Substitutions in an antibody Fv against an archaeal AsnC family protein

The target, an AsnC family protein from Archaea: MVYAYVLITVSIGKIKEVIEAVKKIDGVIEADVITGPYDAIAKIKANDLGELTKTVIQQIHYIEGVIDTTTAIVISV

The starting antibody Fv: VH: QITLKESGPTLVKPTQTLTLTCTVSGFSDGAHIVHWIRQPPGKALEWLGVILHRDITDYNAAFMSRLTITKDNSKNQVVLTMNNMDPVDTATYYCARPGAGQIALAYWGQGTLVTVSS VL: DIQMTQSPSSLSASVGDRVTITCKASQDIKYRLAWYQQKPGKAPKLLIYDTSSRETGVPDRFSGSGYGTDFTFTISSLQPEDIATYFCQQYYGTPFTFGQGTKLEIK

Co-folded model of the target and the binder:
């Protein structure tokens, strides 16, 4: 199992539609609208890095209103 | 009024390069997410590829060796280039765009028929 | 590639009839399925997205259901203006793929 946080930048006026769409994606555990340099954050669970990459690239980035994403993979320390 | 319109040649000879332009109007962000789809006469629609935000492209592997999608933000245009055309590439070519918060294609151009023939 | 198998390939029904069209995906696509209407010489028109959500301005007689691999599109009471070809499309994975279509005719 791989866990990641995806920080999302959203076009003005589209945050409500985008957050609703992100929450529906399989593997998205939770998603929130946030303050700061990003507009939303999603916690994602995937079987491996390949599946994680497909979820970000083929589901999140394809949503009309998503400008950019930054992915931070959870690691053990 | 959100509109998309395809423009370019309607007749291309085998081996020539096809260039089609999709002009997008009614969006404040212009041509940020635009898909290209074609429909051969009497056949199913085929997805060719997409240009996403930040000019990230993704192509159908069946076409990716001869397909390029670019955009010109200053003109709200997305350009499809397809090299080495063959008669089997005869189809109606569409550009299309998702609605807000969607991946599904809510907005389509009227399409342009491209015939590849000697 | 994810194959979309649509059935029937054509059908004929009377005004007022309930019409059902199915799509089957070759692998799990979750809810990422759309239904389009296409009239001759026109671009496809989006009717249903995300399996069951109606696009703005689409009449209530159009509906969709399913999850995973088996999907159904229904016209509850067929109207004369519904003569068209109907397509499903998956957008769970690239390349996005379409069914071959169902040609709907009235009587």
């Amino acid at each position: 199992m791989v866990y990641a946080y995806v920080l999302i930048t959203v076009s003005i006026g589209k945050i409500k539609e985008v957050i609703e769409a992100v929450k529906k994606i399989d593997g998205v555990i939770e998603a929130d609208v946030i303050t700061g340099p990003y507009d939303a954050i999603a916690k994602i669970k995937a079987n491996d890095l390949g599946e994680l990459t497909k979820t970000v690239i083929q589901q999140i980035h394809y949503i009309e209103g998503v400008i950019d994403t930054t992915t931070a993979i959870v690691i053990s320390v | 009024q959100i509109t998309l319109k395809e423009s370019g040649p309607t007749l291309v000879k085998p081996t020539q390069t096809l260039t089609l332009t999709c002009t997008v109007s009614g969006f404040s962000d212009g041509a940020h997410i635009v898909h290209w789809i074609r429909q051969p006469p009497g056949k199913a629609l085929e997805w060719l590829g997409v240009i996403l935000h930040r000019d990230i492209t993704d192509y159908n592997a069946a076409f990716m060796s001869r397909l390029t999608i670019t955009k010109d933000n200053s003109k709200n245009q997305v350009v499809l280039t397809m090299n080495n055309m063959d008669p089997v590439d005869t189809a109606t070519y569409y550009c299309a765009r998702p609605g807000a918060g969607q991946i599904a294609l809510a907005y389509w151009g009227q399409g342009t028929l491209v015939t590849v023939s000697s | 590639d994810i194959q979309m198998t649509q059935s029937p390939s054509s059908l004929s029904a009377s005004v007022g009839d309930r019409v059902t069209i199915t799509c089957k995906a070759s692998q799990d696509i979750k809810y990422r399925l759309a239904w389009y209407q296409q009239k001759p010489g026109k671009a496809p028109k989006l009717l249903i997205y995300d399996t069951s959500s109606r696009e703005t301005g689409v009449p209530d007689r159009f509906s969709g259901s399913g999850y995973g691999t088996d999907f159904t599109f229904t016209i509850s009471s067929l109207q004369p203006e519904d003569i068209a070809t109907y397509f499903c499309q998956q957008y769970y994975g690239t390349p996005f793929t379409f069914g071959q279509g169902t040609k709907l005719e009235i009587k």

The site spans two helical stretches of the target, neighboring loops and part of a strand. Target Tyr62 lies among side chains of both the heavy chain (HC) and the light chain (LC), while target Glu64 meets CDR-H3. Around them, target Lys14, Lys24, Asp26 and Asp68 form salt bridges with the antibody.

Antibody residues always carry HC or LC, and unprefixed residues belong to the target. Numbering is sequential along each chain. All structures and changes in binding here are computed, not measured. Each design is built on, and compared with, the best so far, called the incumbent.

1. HC R54L replaces a CDR-H2 arginine that forms a salt bridge with Asp68. Predicted affinity is lower. Leucine still touches Asp68 but cannot pair with its charge, which probably explains the loss. The starting design remains the incumbent.

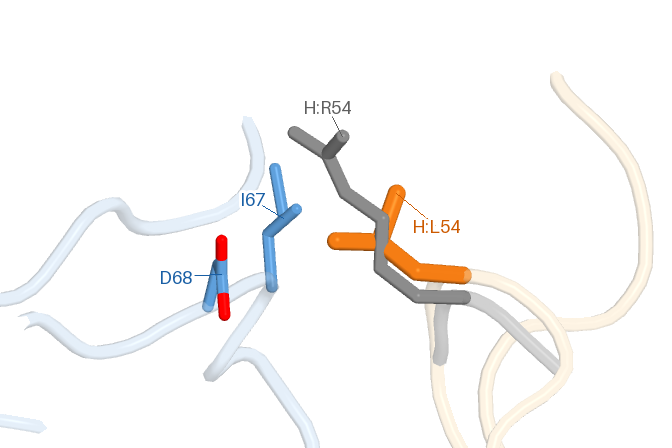
HC R54L beside target Ile67 and Asp68, with the old side chain gray, the new one orange and target residues blue. Throughout, dashed lines are the polar contacts of just the one model drawn; the text goes by what most predictions agree on, which may be fewer bonds.

2. HC Q102H alters a CDR-H3 residue whose backbone hydrogen-bonds to that of Glu64. Predicted affinity is essentially unchanged, and the incumbent stays. Histidine keeps the bond, as might be expected of a main-chain contact.

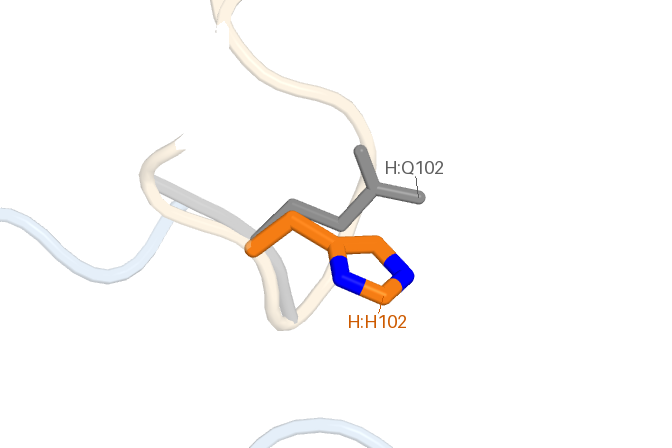
HC Q102H, with no target residue near enough to be drawn.

3. LC D50W exchanges the CDR-L2 partner in a salt bridge with Lys24. The design is predicted to bind about as well and is not kept. Tryptophan rests against Lys24, so nonpolar contact may offset the missing charge pair.

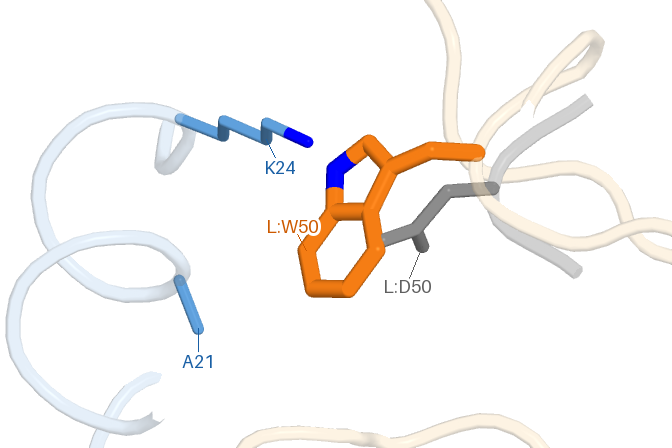
LC D50W with target Ala21 and Lys24.

4. HC G101L adds a side chain where CDR-H3 bonds to Glu64, backbone to backbone. The modelled interaction gets much weaker. Leucine reaches Glu17, but both HC Leu101 and HC Gln102 lack the backbone bond to Glu64. The added bulk seems to push the loop out of position.

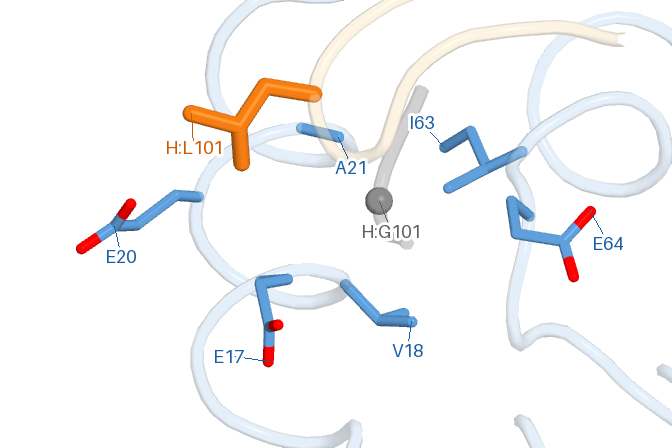
HC G101L among target Glu17, Val18, Ile63 and Glu64.

5. HC I33N + LC G93I changes a CDR-H1 isoleucine lying against Tyr62 and a CDR-L3 glycine that grazes Gln58. Predicted affinity increases, making this the incumbent. HC Asn33 now meets Glu64, and LC Ile93 and LC Tyr92 settle against Thr55, although CDR-L3 loses hydrogen bonds to Gln58 and Gln59. Either a polar neighbor for Glu64 or fuller packing on the helix could be responsible.

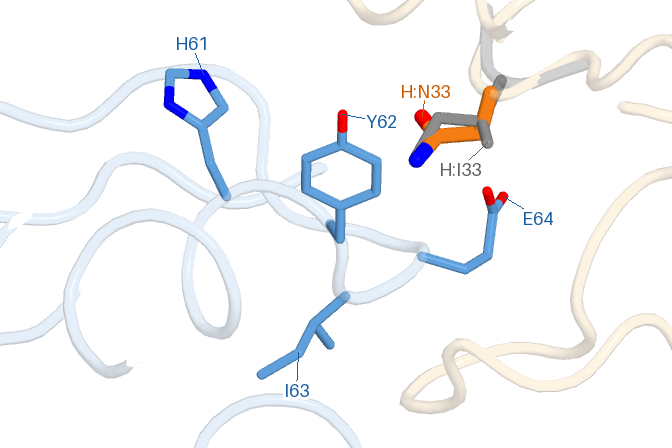
HC I33N near target Tyr62 and Glu64.

6. HC Q102L again replaces the glutamine bonded to the Glu64 backbone. The design is predicted to bind far worse. Leucine keeps that bond and contacts Glu17, Val18 and Ile63, but HC Gly101 loses its own bond to Glu64. Unlike histidine, leucine appears to wedge into the target at the expense of the surrounding loop.

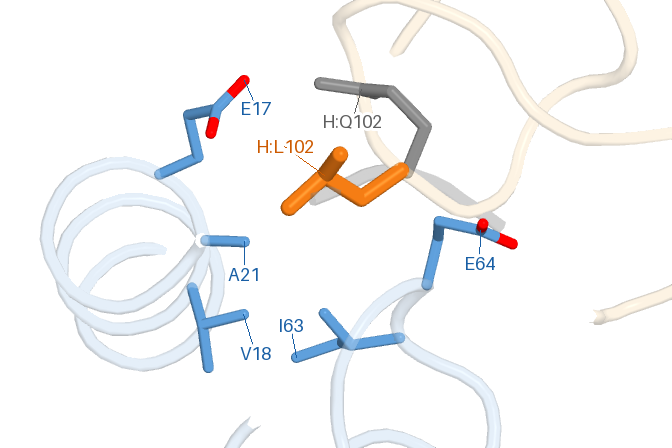
HC Q102L with target Glu17, Val18, Ile63 and Glu64.

7. HC R97K + LC K30N changes a CDR-H3 arginine that pairs with Glu64 near the like-charged Lys14, and a CDR-L1 lysine touching Asp26. Predicted affinity holds level, so the incumbent stays. HC Lys97 retains the salt bridge and avoids Lys14, while LC Asn30 scarcely reaches Asp26. The effects may be small or may cancel.

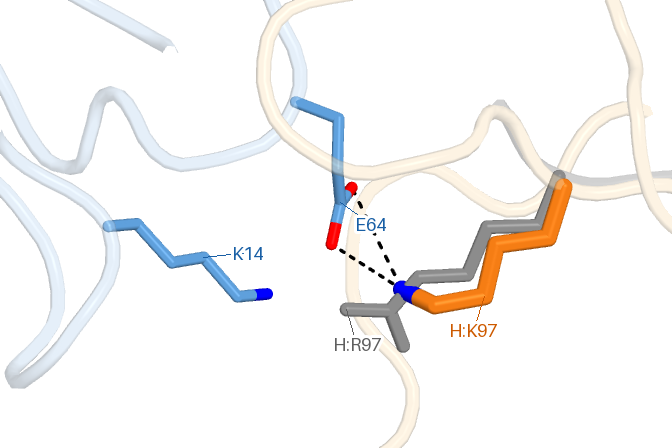
HC R97K with target Lys14 and Glu64.

8. HC D29V + LC F96W replaces a CDR-H1 aspartate that bonds with Ser11 and Lys14, and a CDR-L3 phenylalanine against Tyr62. Predicted affinity decreases. LC Trp96 still meets Tyr62, but HC Val29 has no lasting target contact. The lost polar bonds are a plausible cause, though the larger ring may contribute.

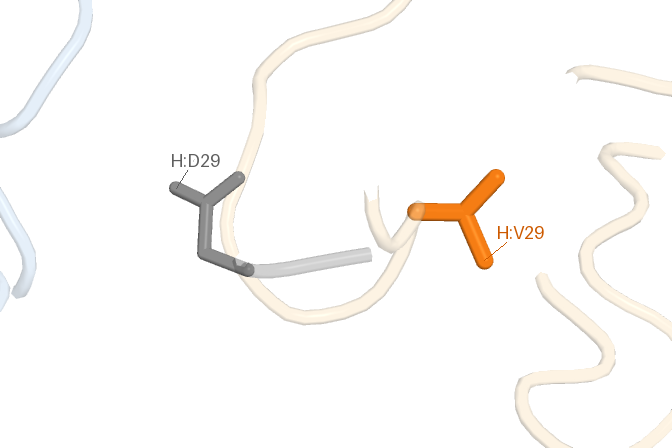
HC D29V, with the old binder laid onto the new pose and no target residue close enough to draw.

9. HC R97G removes the side chain that pairs with Glu64 and sits near Lys14. The modelled interaction is about as strong as before, and the substitution is not adopted. Glycine makes no stable contact, and the bridge from HC Asp29 to Lys14 also goes. Relief from repulsion by Lys14 may balance these losses.

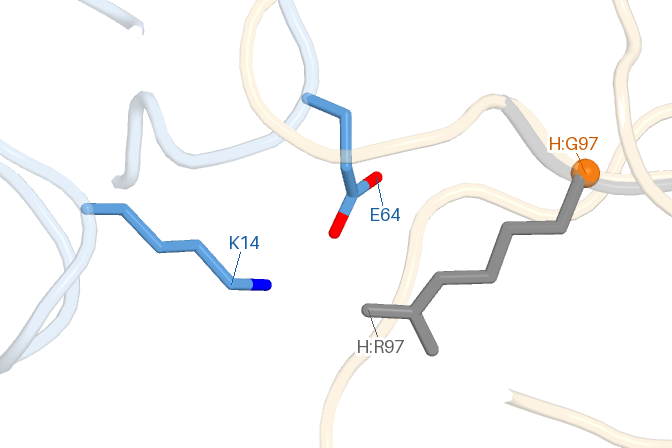
HC R97G with target Lys14 and Glu64.

10. HC N33I + HC R54L reverts the asparagine beside Glu64 and replaces the arginine paired with Asp68. This design is predicted to bind worse. HC Ile33 returns to Tyr62 and bonds to Glu64 through its backbone, while HC Leu54 touches Ile67 and Asp68. As in design 1, the missing salt bridge is a likely cost, but the reversion's share is unknown.

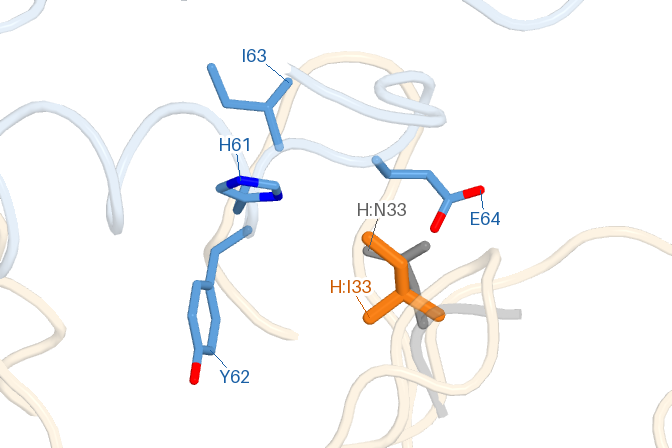
HC N33I near target Tyr62 and Glu64.

11. HC D29V + HC I56E changes the aspartate engaging Ser11 and Lys14, and a CDR-H2 isoleucine that only brushes His61. Predicted affinity is much lower. HC Glu56 gains a hydrogen bond to His61, but HC Val29 disengages and HC Ile103 loses contact with Ile63. Losing the aspartate probably hurts again, and the glutamate may add a cost of its own.

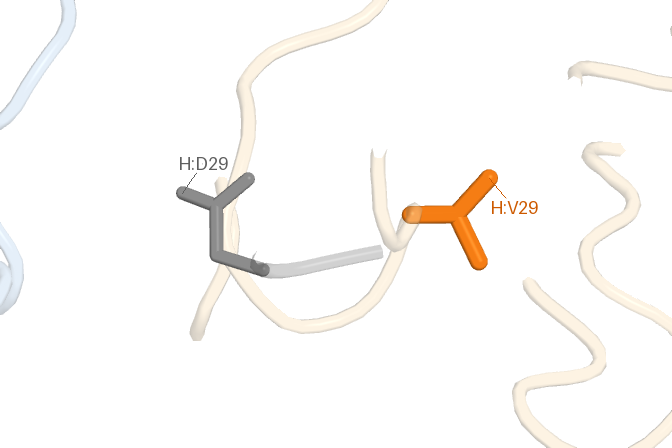
HC D29V, with the old binder overlaid on the new pose and no target residue within drawing range.

12. HC D29R + HC L52M reverses the charge facing Lys14 and replaces a CDR-H2 leucine against Tyr62. The modelled interaction gets weaker. HC Met52 spans His61 and Tyr62, whereas HC Arg29 finds no steady partner. Every design lacking HC Asp29 has fared worse, suggesting that an acid suits this spot, although it is never changed alone.

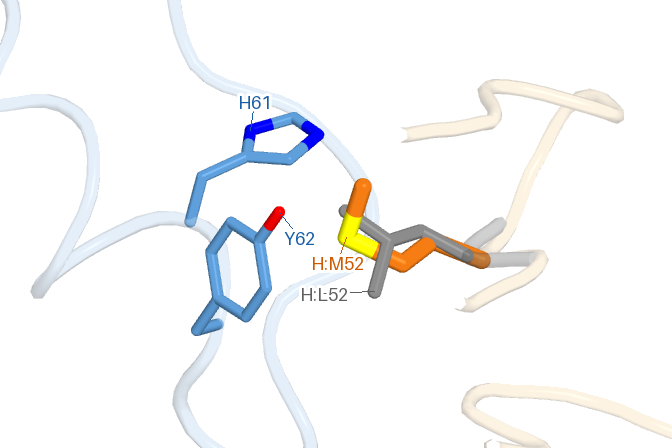
HC L52M with target His61 and Tyr62.

13. HC G101R + LC Y92H alters the glycine bonded to the Glu64 backbone and a CDR-L3 tyrosine lying on Thr55 and Gln59. Predicted affinity decreases sharply. HC Arg101 forms a salt bridge with Glu20 and LC His92 hydrogen-bonds to Gln59, but the glycine's backbone bond is gone. Together with design 4, this points to crowding at HC position 101.

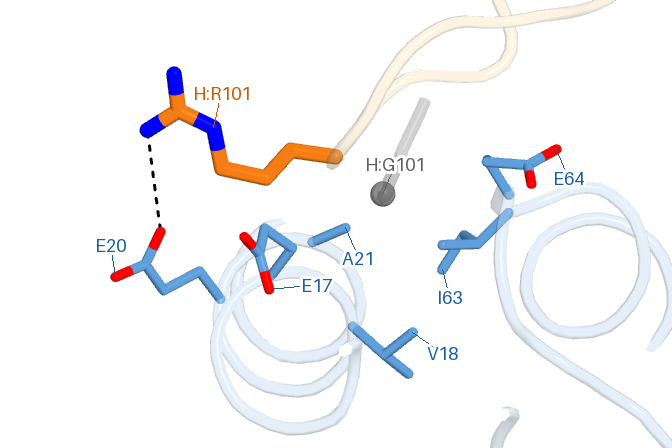
HC G101R with target Glu17, Glu20 and Glu64.

14. HC L52F puts an aromatic ring in place of the leucine touching Tyr62. Predicted affinity is higher, and the design becomes the incumbent. Phenylalanine contacts both His61 and Tyr62, and LC Thr94 regains hydrogen bonding to Gln58. A broad, flat side chain probably suits these target rings. Methionine reaches them too in design 12, where the accompanying substitution may mask any benefit.

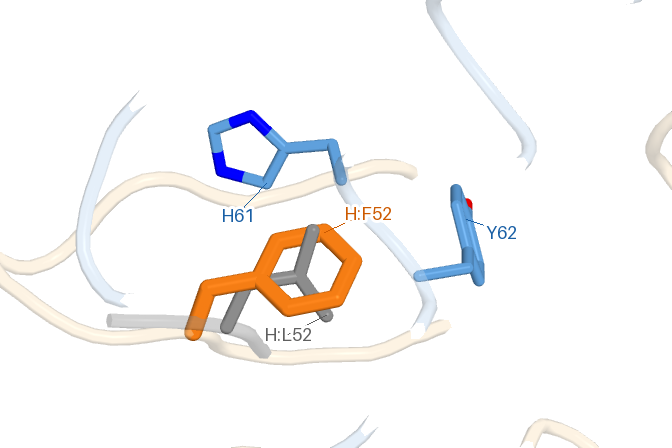
HC L52F with target His61 and Tyr62.

15. HC A100V + LC Y31D changes a CDR-H3 alanine that skims Glu17 and Glu64, and a CDR-L1 tyrosine hydrogen-bonded to the Lys24 backbone. The design is predicted to bind better and takes over as incumbent. HC Val100 fits against Lys14 and Glu17, while LC Asp31 hardly meets Lys24. Added packing or longer-range attraction to Lys24 could explain the gain, and the two cannot be separated here.

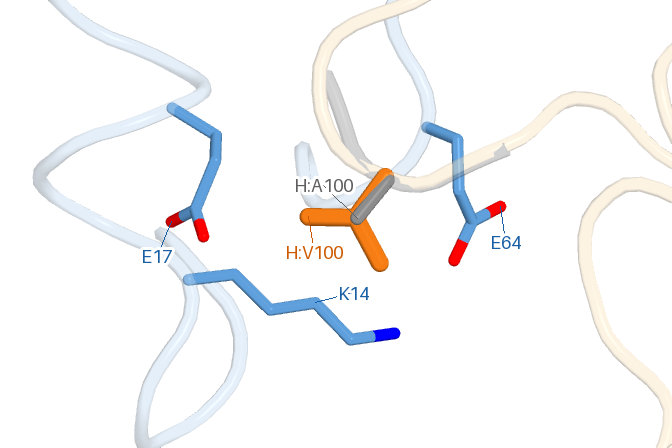
HC A100V with target Lys14, Glu17 and Glu64.

16. HC G101T + LC D50E replaces the glycine bonded to Glu64 and an aspartate now only marginally touching Lys24. Predicted affinity is lower, leaving the incumbent in place. HC Thr101 keeps the backbone bond and LC Glu50 forms a salt bridge with Lys24, yet HC Val100 loses Lys14 and Glu17. Even a small side chain at HC position 101 may displace its neighbors.

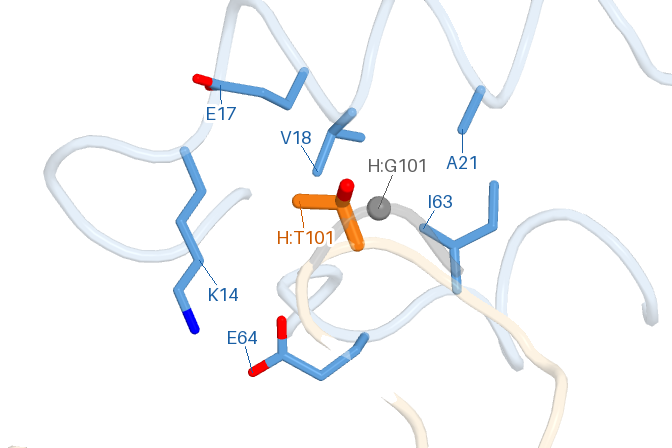
HC G101T with target Lys14, Glu17, Val18 and Glu64.

The best overall is design 15, which carries HC I33N + HC L52F + HC A100V + LC Y31D + LC G93I. It is predicted to bind far better than the starting Fv, and its interface is modelled with confidence.

Its sequence: VH: QITLKESGPTLVKPTQTLTLTCTVSGFSDGAHNVHWIRQPPGKALEWLGVIFHRDITDYNAAFMSRLTITKDNSKNQVVLTMNNMDPVDTATYYCARPGVGQIALAYWGQGTLVTVSS VL: DIQMTQSPSSLSASVGDRVTITCKASQDIKDRLAWYQQKPGKAPKLLIYDTSSRETGVPDRFSGSGYGTDFTFTISSLQPEDIATYFCQQYYITPFTFGQGTKLEIK

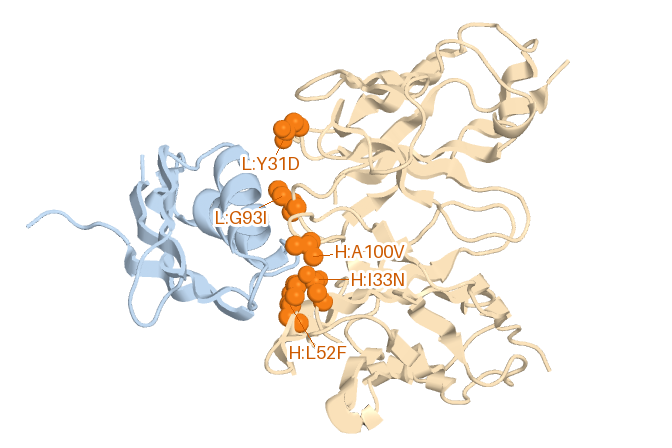
The final complex, with the target pale blue, the binder pale orange and side chains that differ from the start as orange spheres.

The predictions favor a binder centered on target Tyr62 and Glu64. Tyr62 is enclosed by HC His35, HC Val50, HC Ile103, LC Thr94 and LC Phe96, with a hydrogen bond from HC Asp58 and, preferably, an aromatic ring at HC position 52. Glu64 is held by the CDR-H3 backbone, which does best with glycine at HC position 101 and accepts glutamine or histidine at HC position 102.

Around this core, they favor an acid at HC position 29 for Lys14 and arginine over leucine at HC position 54, although the final model lacks its bridge to Asp68. Polar HC Asn33 with nonpolar LC Ile93, and branched HC Val100 with acidic LC Asp31, are supported only as pairs. The charges at HC position 97 and LC position 50 appear dispensable. The main things to avoid are a side chain at HC position 101 and leucine at HC position 102, where new contacts seem to come at the cost of the loop's fit.